The target is ribosome maturation factor RimM from Bacillota.

Target sequence: MYIKIGQIVNTHGHRGELKVYPLSDDPQRFYELEHVYIKRNDEYMEYHVHSVRLHQNVVIIALREIPDMNEGEKMKGLYLELPAGELRPLPPGHYYHFQIVGLEVYEGEYYLGKVEEILETGSNDVYVVKKERQKPIYLPALKEVIKKIDLDSGKMEVQIPPGLLE

Starting minibinder sequence: QDDDDEIIRDIKRRLRRDVRRQIRMALQLIRAPDDPEYKQRFQLYLVRFLNFRDDVDDARSIEELEELIDRFDRLVEKVERLIQ

The two are predicted to dock like this:
Amino acid sequence: MYIKIGQIVNTHGHRGELKVYPLSDDPQRFYELEHVYIKRNDEYMEYHVHSVRLHQNVVIIALREIPDMNEGEKMKGLYLELPAGELRPLPPGHYYHFQIVGLEVYEGEYYLGKVEEILETGSNDVYVVKKERQKPIYLPALKEVIKKIDLDSGKMEVQIPPGLLE
Amino acid sequence: QDDDDEIIRDIKRRLRRDVRRQIRMALQLIRAPDDPEYKQRFQLYLVRFLNFRDDVDDARSIEELEELIDRFDRLVEKVERLIQ
């Protein structure tokens, strides 16, 4: 079982570096990686990490098997993954996206739906919350909005600013 | 009937384009090196335009679309005051 830890969104430079959006709120774990897997043609292919650096909320990663921009362009849209057993816990208060997706979202006792997906903005993420037979609602991942995440109960508590859903 | 449907589709297409323009602007401002308080405000406006976009898709009448246009104009005015 493989867990998505980042998505390749673009190339960087001309030597095959990849710009990756991390699928967690603590990308520091990328510095510890010696390898990653990418699913290609329904098979997980191993790629070896040559270097990692962080720039704001984006990871720049070089993989030894991807030596130039032409090969890097083929990787756009694909995911960096790890086997579940190799995934290390994040510090308290930080989460992988897979831990957030599926949480039931409440404001007080009012059920808003489940987190269906997470949109990356280059800063704080946006949680897409969906309730059956209703259009999705979008909530920014700001401390003023996301009040508590309880993985044990599978719940997220929020406080929606006035006018946000109008 | 069929004429109203064409008018509704035309209004929706134009309003969606204007909303996308605002979403792109908000994303650019969020990504710029700037005051964290401004980033938070633009994050909130980004989310308002995302939610508003779905309201446009759900509209079924010209009257509903006219109300949405008014709401869009008021929201854009608030964003413009923020940029000043």

All structures and binding effects described here are computed predictions, and none has been tested by experiment.

## Step 1: Asp58 and Glu80

Can the binder tolerate Asp58 to Ala and Glu80 to Asp without losing affinity? Yes, predicted affinity is about unchanged, and the starting design remains the baseline. Asp58, on helix 2, forms a salt bridge with the target's Lys135 that alanine cannot make. The bridge seems dispensable, perhaps because the binder's Asp55 pairs with the same lysine. Position 80, on helix 3, has no lasting target contact either way.

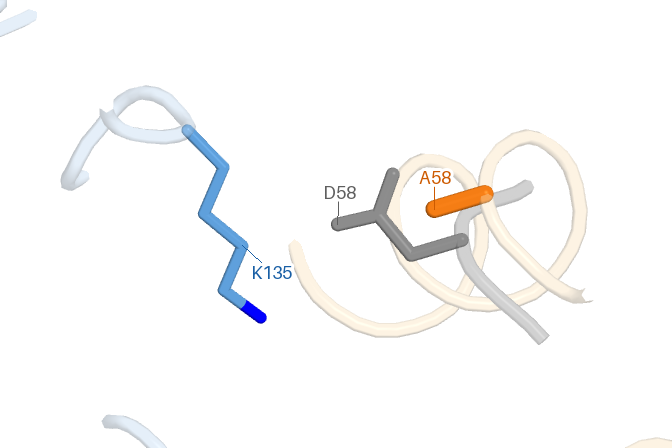
Asp58 to Ala beside the target's Lys135, with the old side chain gray, the new one orange and target residues blue. Throughout, dashed lines are the polar contacts of just the one model drawn; the description keeps to bonds found in a majority of the models.

## Step 2: Leu44 and Asp55

What is the call on Leu44 to Val with Asp55 to Ala: keep, cut or indifferent? Indifferent; modelled binding is flat, so the baseline stands. On helix 2, Leu44 rests against the target's Leu142, which the shorter valine only grazes. Ala55 gives up the other salt bridge to target Lys135. Either bridge can apparently be spared individually.

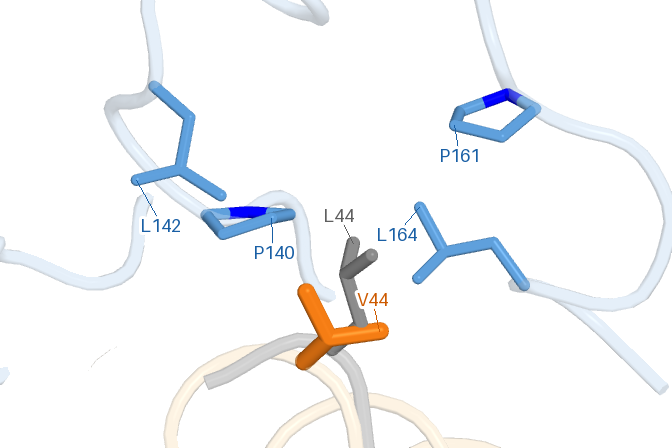
Leu44 to Val, with target Pro140, Leu142, Pro161 and Leu164.

## Step 3: Asp5

Is Asp5 to Thr a gain-of-affinity edit? No, computed affinity stays level, and the edit is not kept. Neither side chain at this early position in helix 1 holds a contact with the target, which probably explains why removing the charge matters so little.

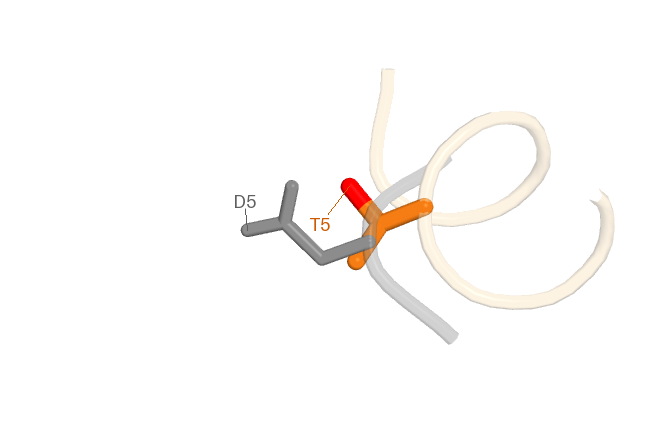
Asp5 to Thr, with no target residue near enough to draw.

## Step 4: Arg53

Does Arg53 to Ile leave binding better or worse than the baseline? Worse, by prediction, and the edit is dropped. Arg53, on helix 2, only brushes the target's Tyr138, yet with isoleucine the binder has no reliably modelled placement. So faint a contact does not explain the loss.

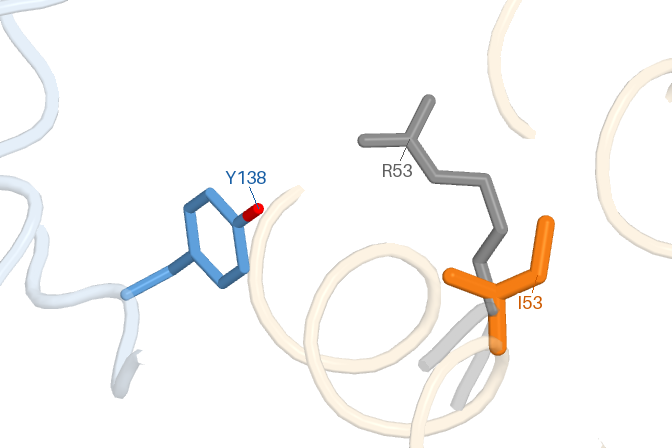
Arg53 to Ile near the target's Tyr138.

## Step 5: Gln40 and Phe72

Could Gln40 to Glu with Phe72 to Asn strengthen binding? Yes, binding is predicted to improve, and both edits enter the baseline. Glu40, on helix 2, still lies against the target's Leu142, but trades a hydrogen bond to target Glu144 for a like charge close to it, normally a poor exchange. Position 72, on helix 3, has no stable target contact before or after.

Elsewhere, the binder's Leu44 reaches target Leu164, and its Asp54 engages target Tyr138 as its Asn51 lets go of that residue. This rearrangement may help, but neither edit can be credited alone.

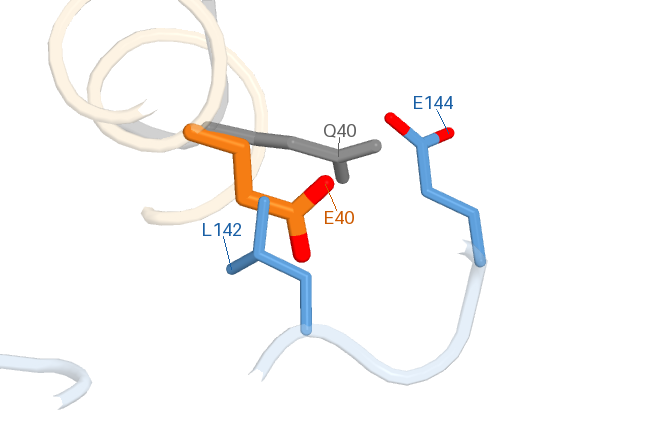
Gln40 to Glu beside target Leu142 and Glu144.

## Step 6: Ile30 and Arg71

Are Ile30 to Leu and Arg71 to Lys tolerated without loss of affinity? No, predicted affinity falls, so neither is kept. On helix 1, Leu30 settles against the target's Ser123, which isoleucine only skims. On helix 3, Lys71 preserves arginine's contact with target Glu166 and adds a hydrogen bond to its backbone. However, the binder loses hydrogen bonds from Arg31 to the target's Thr121 backbone and from Arg53 to target Tyr138, which may outweigh the local gains.

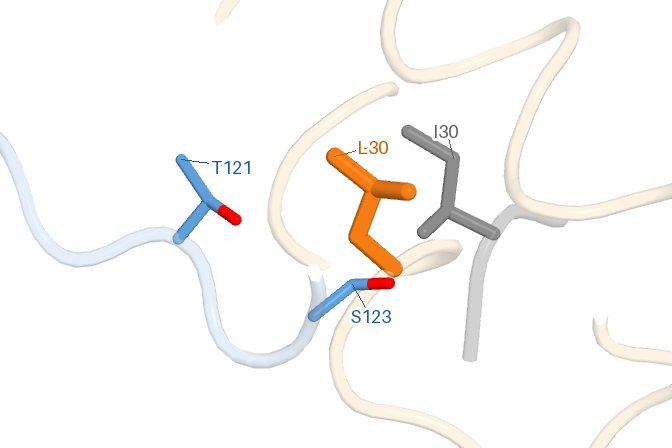
Ile30 to Leu, with target Thr121 and Ser123.

## Step 7: Arg31 and Asp54

Should Arg31 to Asp with Asp54 to Asn be kept, cut or treated as indifferent? Cut; modelled binding worsens. Arg31 reaches from helix 1 to hydrogen-bond with the backbone of the target's Thr121. Aspartate is much shorter, cannot donate such a bond and hardly meets that loop. On helix 2, Asn54 abandons aspartate's hydrogen bond and packing with target Tyr138, instead leaning on target Lys135 and bonding to the neighboring Pro136 backbone. Either change could be responsible.

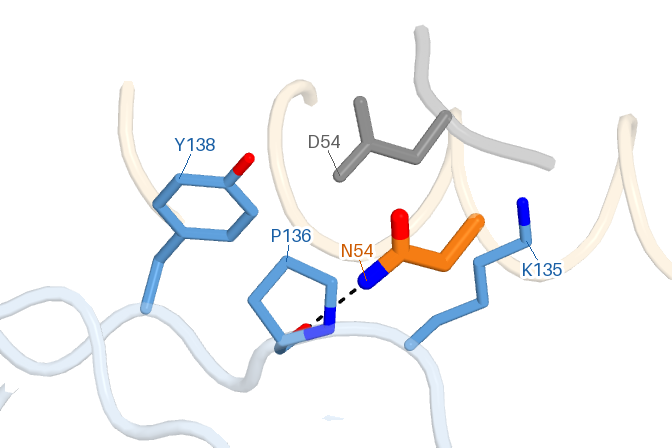
Asp54 to Asn among target Lys135, Pro136 and Tyr138.

## Step 8: Arg48

Does Arg48 to Thr bring a gain in affinity? No, it sharply reduces predicted affinity and is discarded. Arg48, on helix 2, lies against the target's Leu164, and with threonine no dependable bound arrangement emerges. Arginine's long hydrocarbon stem may provide packing that a short, polar side chain cannot.

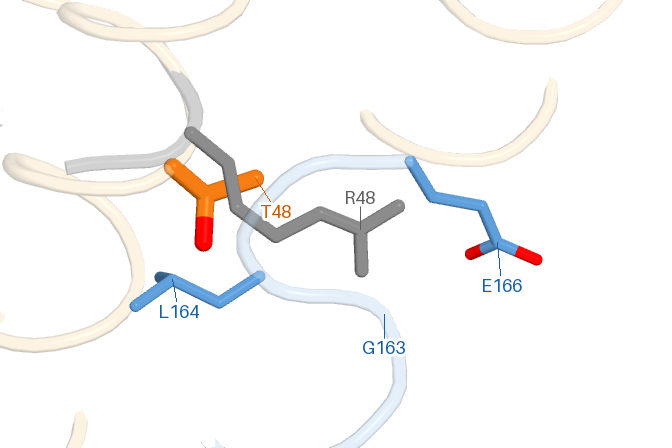
Arg48 to Thr near target Gly163, Leu164 and Glu166.

## Step 9: Arg31 and Leu44

Is binding better or worse than the baseline after Arg31 to Leu and Leu44 to Lys? Far worse in the prediction, with no trustworthy complex, so both are dropped. Leucine at 31 cannot donate arginine's hydrogen bond to the target's Thr121 backbone. Lysine at 44 brings a charge where leucine sits against the target's nonpolar Leu142 and Leu164. Both are plausible costs, and this step cannot separate them.

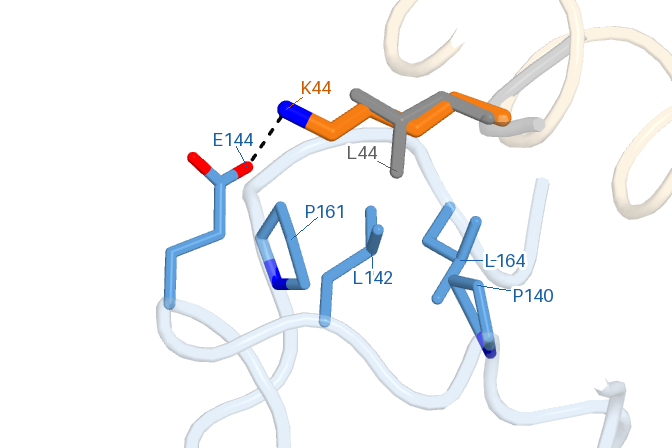
Leu44 to Lys, with target Pro140, Leu142, Glu144, Pro161 and Leu164.

## Step 10: Arg31 and Arg71

Could Arg31 to Ala with Arg71 to Lys boost binding? No, binding is expected to weaken greatly, and the baseline holds. The binder's placement becomes uncertain. Alanine removes the side chain that bonds to the target's Thr121 backbone, while lysine alters the one touching target Glu166. Three different replacements of Arg31 have now appeared in losing designs, suggesting that its bond matters, although each came with another edit.

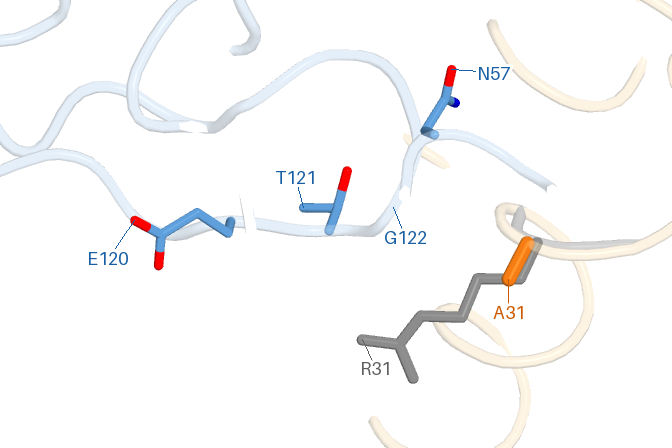
Arg31 to Ala near target Asn57, Glu120, Thr121 and Gly122.

## Step 11: Leu27, Val47 and Arg71

Does affinity survive Leu27 to Ser, Val47 to Gln and Arg71 to Lys together? No, predicted affinity drops steeply, and none is kept. No convincing bound structure remains to inspect. In the baseline, Leu27 on helix 1 presses on the target's Thr121, and Val47 on helix 2 nestles among target Val126, Tyr138, Pro140 and Leu164. Making both polar probably undermines this packing, though the lysine facing target Glu166 may also contribute.

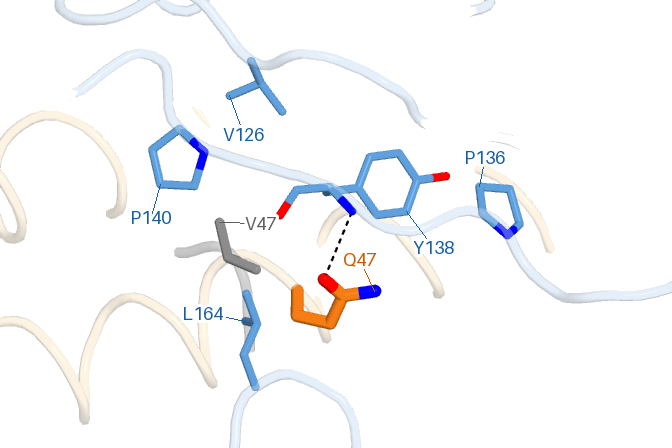
Val47 to Gln among target Val126, Pro136, Tyr138, Pro140 and Leu164.

## Step 12: Gln43

What is the verdict on Gln43 to Val: keep, cut or indifferent? Keep; computed binding improves, and this becomes the baseline. Gln43, on helix 2, hydrogen-bonds to the target's Thr121 and Asn124 backbone. Valine gives up both bonds and simply rests against that asparagine, while the binder's Leu44 slips off target Leu164.

The lost contacts do not account for a gain, yet this edit stands alone. Perhaps a compact, nonpolar side chain fits the loop at less cost than a flexible glutamine that must shed water to bind.

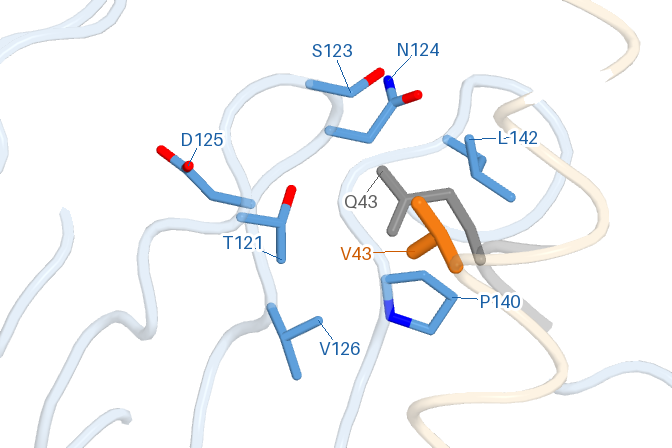
Gln43 to Val, with nearby target residues including Thr121, Asn124, Val126 and Pro140.

## Step 13: Glu40 and Arg48

Do Glu40 to Ala and Arg48 to Ile raise affinity? No, they lower predicted affinity and are set aside. Alanine removes the like charge near the target's Glu144 but also most of the contact with target Leu142. Isoleucine lies against target Leu164, without arginine's current hydrogen bond to the target's Gly163 backbone. The binder's Leu27 and Leu44 also lose their packing on target Thr121 and Leu142, respectively. The cost may be spread across these losses.

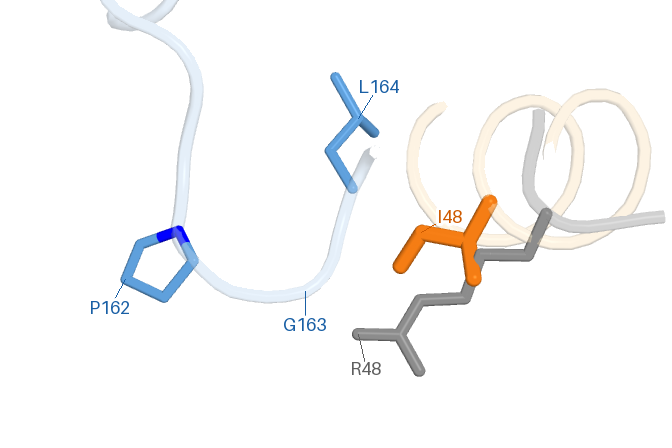
Arg48 to Ile beside target Pro162, Gly163 and Leu164.

## Step 14: Leu46

Does Leu46 to Met bind better or worse than the baseline? Neither; modelled binding looks about equal, so leucine stays. From helix 2, leucine only grazes the target's Thr121 and Val126, whereas the longer methionine makes firm contact with that threonine. The binder's Asp58 also regains its salt bridge to target Lys135. These additions apparently count for little.

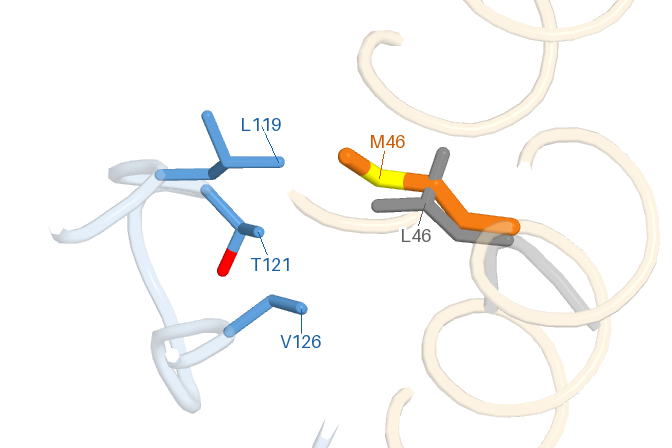
Leu46 to Met, with target Leu119, Thr121 and Val126.

## Step 15: Glu40, Val43 and Asp54

Could Glu40 to Gly, Val43 to Ile and Asp54 to Asn tighten binding? No, the prediction is much weaker binding, and all are dropped. Glycine loses nearly all contact with the target's Leu142 and may loosen helix 2. Isoleucine meets target Asn124 just as valine does. Asn54 again moves from target Tyr138 to Lys135 and Pro136, and the binder's Asp55 loses its salt bridge to that lysine. No single culprit can be identified.

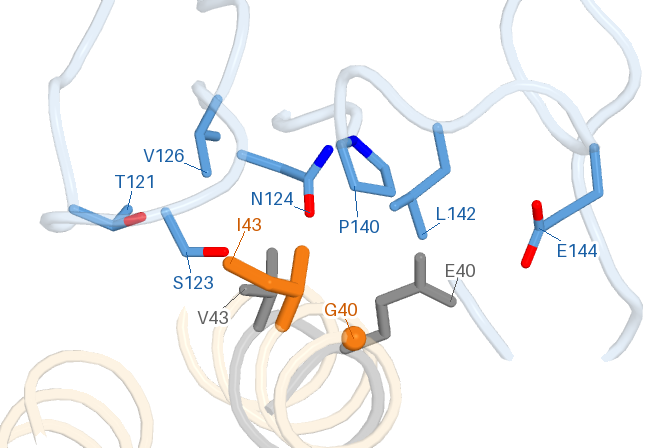
Val43 to Ile and Glu40 to Gly, with target residues including Asn124, Pro140, Leu142 and Glu144.

## Step 16: Asn51

Is Asn51 to Arg tolerated without loss of affinity? Yes, with predicted affinity about the same, though the baseline keeps asparagine. From helix 2, Asn51 hydrogen-bonds to the target's Leu164 backbone and touches target Leu165. Arginine keeps the latter contact and shifts the bond to that leucine's backbone. This stretch seems to accept hydrogen-bond donors of quite different lengths.

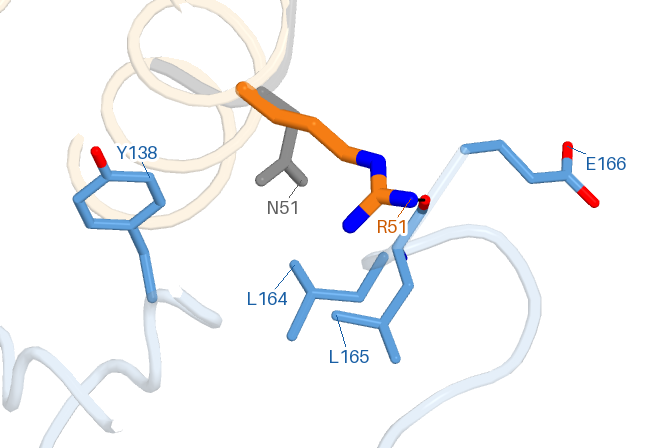
Asn51 to Arg near target Tyr138, Leu164, Leu165 and Glu166.

## Step 17: Arg20, Val47 and Asp54

What is the call on Arg20 to Glu, Val47 to Ala and Asp54 to Ala: keep, cut or indifferent? Keep; predicted binding improves, and all three join the baseline. Position 20, on helix 1, has no lasting target contact either way. Ala47 retains the target's Pro140 but releases its Val126, Tyr138 and Leu164. Ala54 leaves target Tyr138 to sit against target Lys135 and Pro136.

Meanwhile, the binder's Asn51 regains a hydrogen bond to the target's Tyr138 backbone, and its Leu46 and Arg48 settle on target Thr121 and Gly163, respectively. Smaller side chains may let helix 2 seat more comfortably, but the credit belongs to the combination.

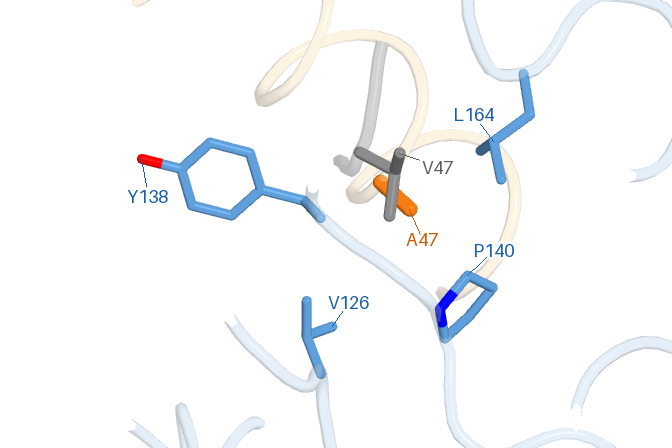
Val47 to Ala among target Val126, Tyr138, Pro140 and Leu164.

## Step 18: Leu44

Is Leu44 to Met a gain-of-affinity edit? No, computed affinity is about unchanged, so leucine remains. In this baseline it only skims the target, while methionine reaches the target's Pro140, Leu142, Glu144 and Pro161. With valine also tolerated earlier, filling this space more fully seems to bring little benefit.

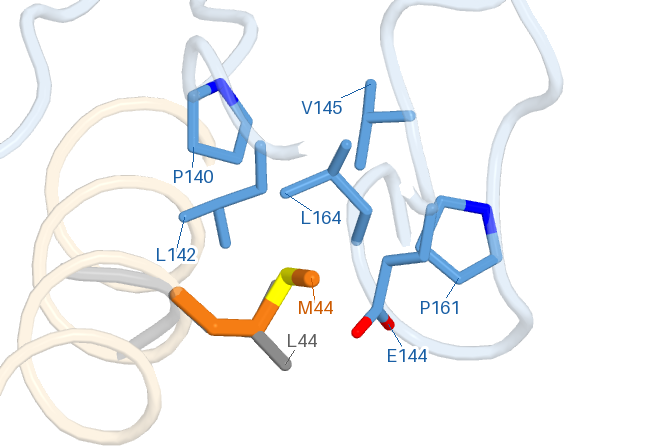
Leu44 to Met, with target residues including Pro140, Leu142, Glu144 and Pro161.

## The resulting design

The best design comes from step 17, with a confidently modelled interface and far better predicted binding than the start. It carries Arg20 to Glu, Gln40 to Glu, Gln43 to Val, Val47 to Ala, Asp54 to Ala and Phe72 to Asn.

Final sequence: QDDDDEIIRDIKRRLRRDVERQIRMALQLIRAPDDPEYKERFVLYLARFLNFRADVDDARSIEELEELIDRNDRLVEKVERLIQ

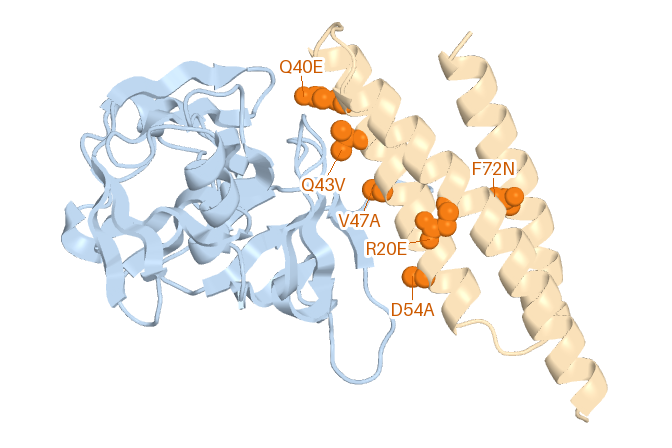
The whole final complex, with the target pale blue, the binder pale orange and side chains that differ from the start as orange spheres.

## What this target wants

The predictions favor an interface carried by helix 2, with compact, nonpolar binder side chains along it: Val43 against target Asn124, Ala47 against target Pro140, and Ala54 against target Lys135 and Pro136. Only the valine's benefit is isolated. The binder's Leu50 and a hydrogen-bond donor at 51 meet target Tyr138 and Leu164, while its Glu40 covers target Leu142. Binder positions 44 and 46 accept alternative nonpolar residues without gain.

Around this center, the predictions favor retaining the binder's Leu27 and Arg31 at target Thr121, Arg48 at target Gly163 and Leu164, Arg71 at target Glu166, and Arg53. Either salt bridge to target Lys135 appears expendable.

The clearest edits to avoid are Arg48 to Thr and Arg53 to Ile, each predicted to harm binding on its own. Replacing Arg31, making binder positions 27, 44 or 47 polar, shrinking 40, or placing asparagine at 54 or lysine at 71 is also suspect, though only from combined edits. Extra contacts alone do not reliably improve predicted binding.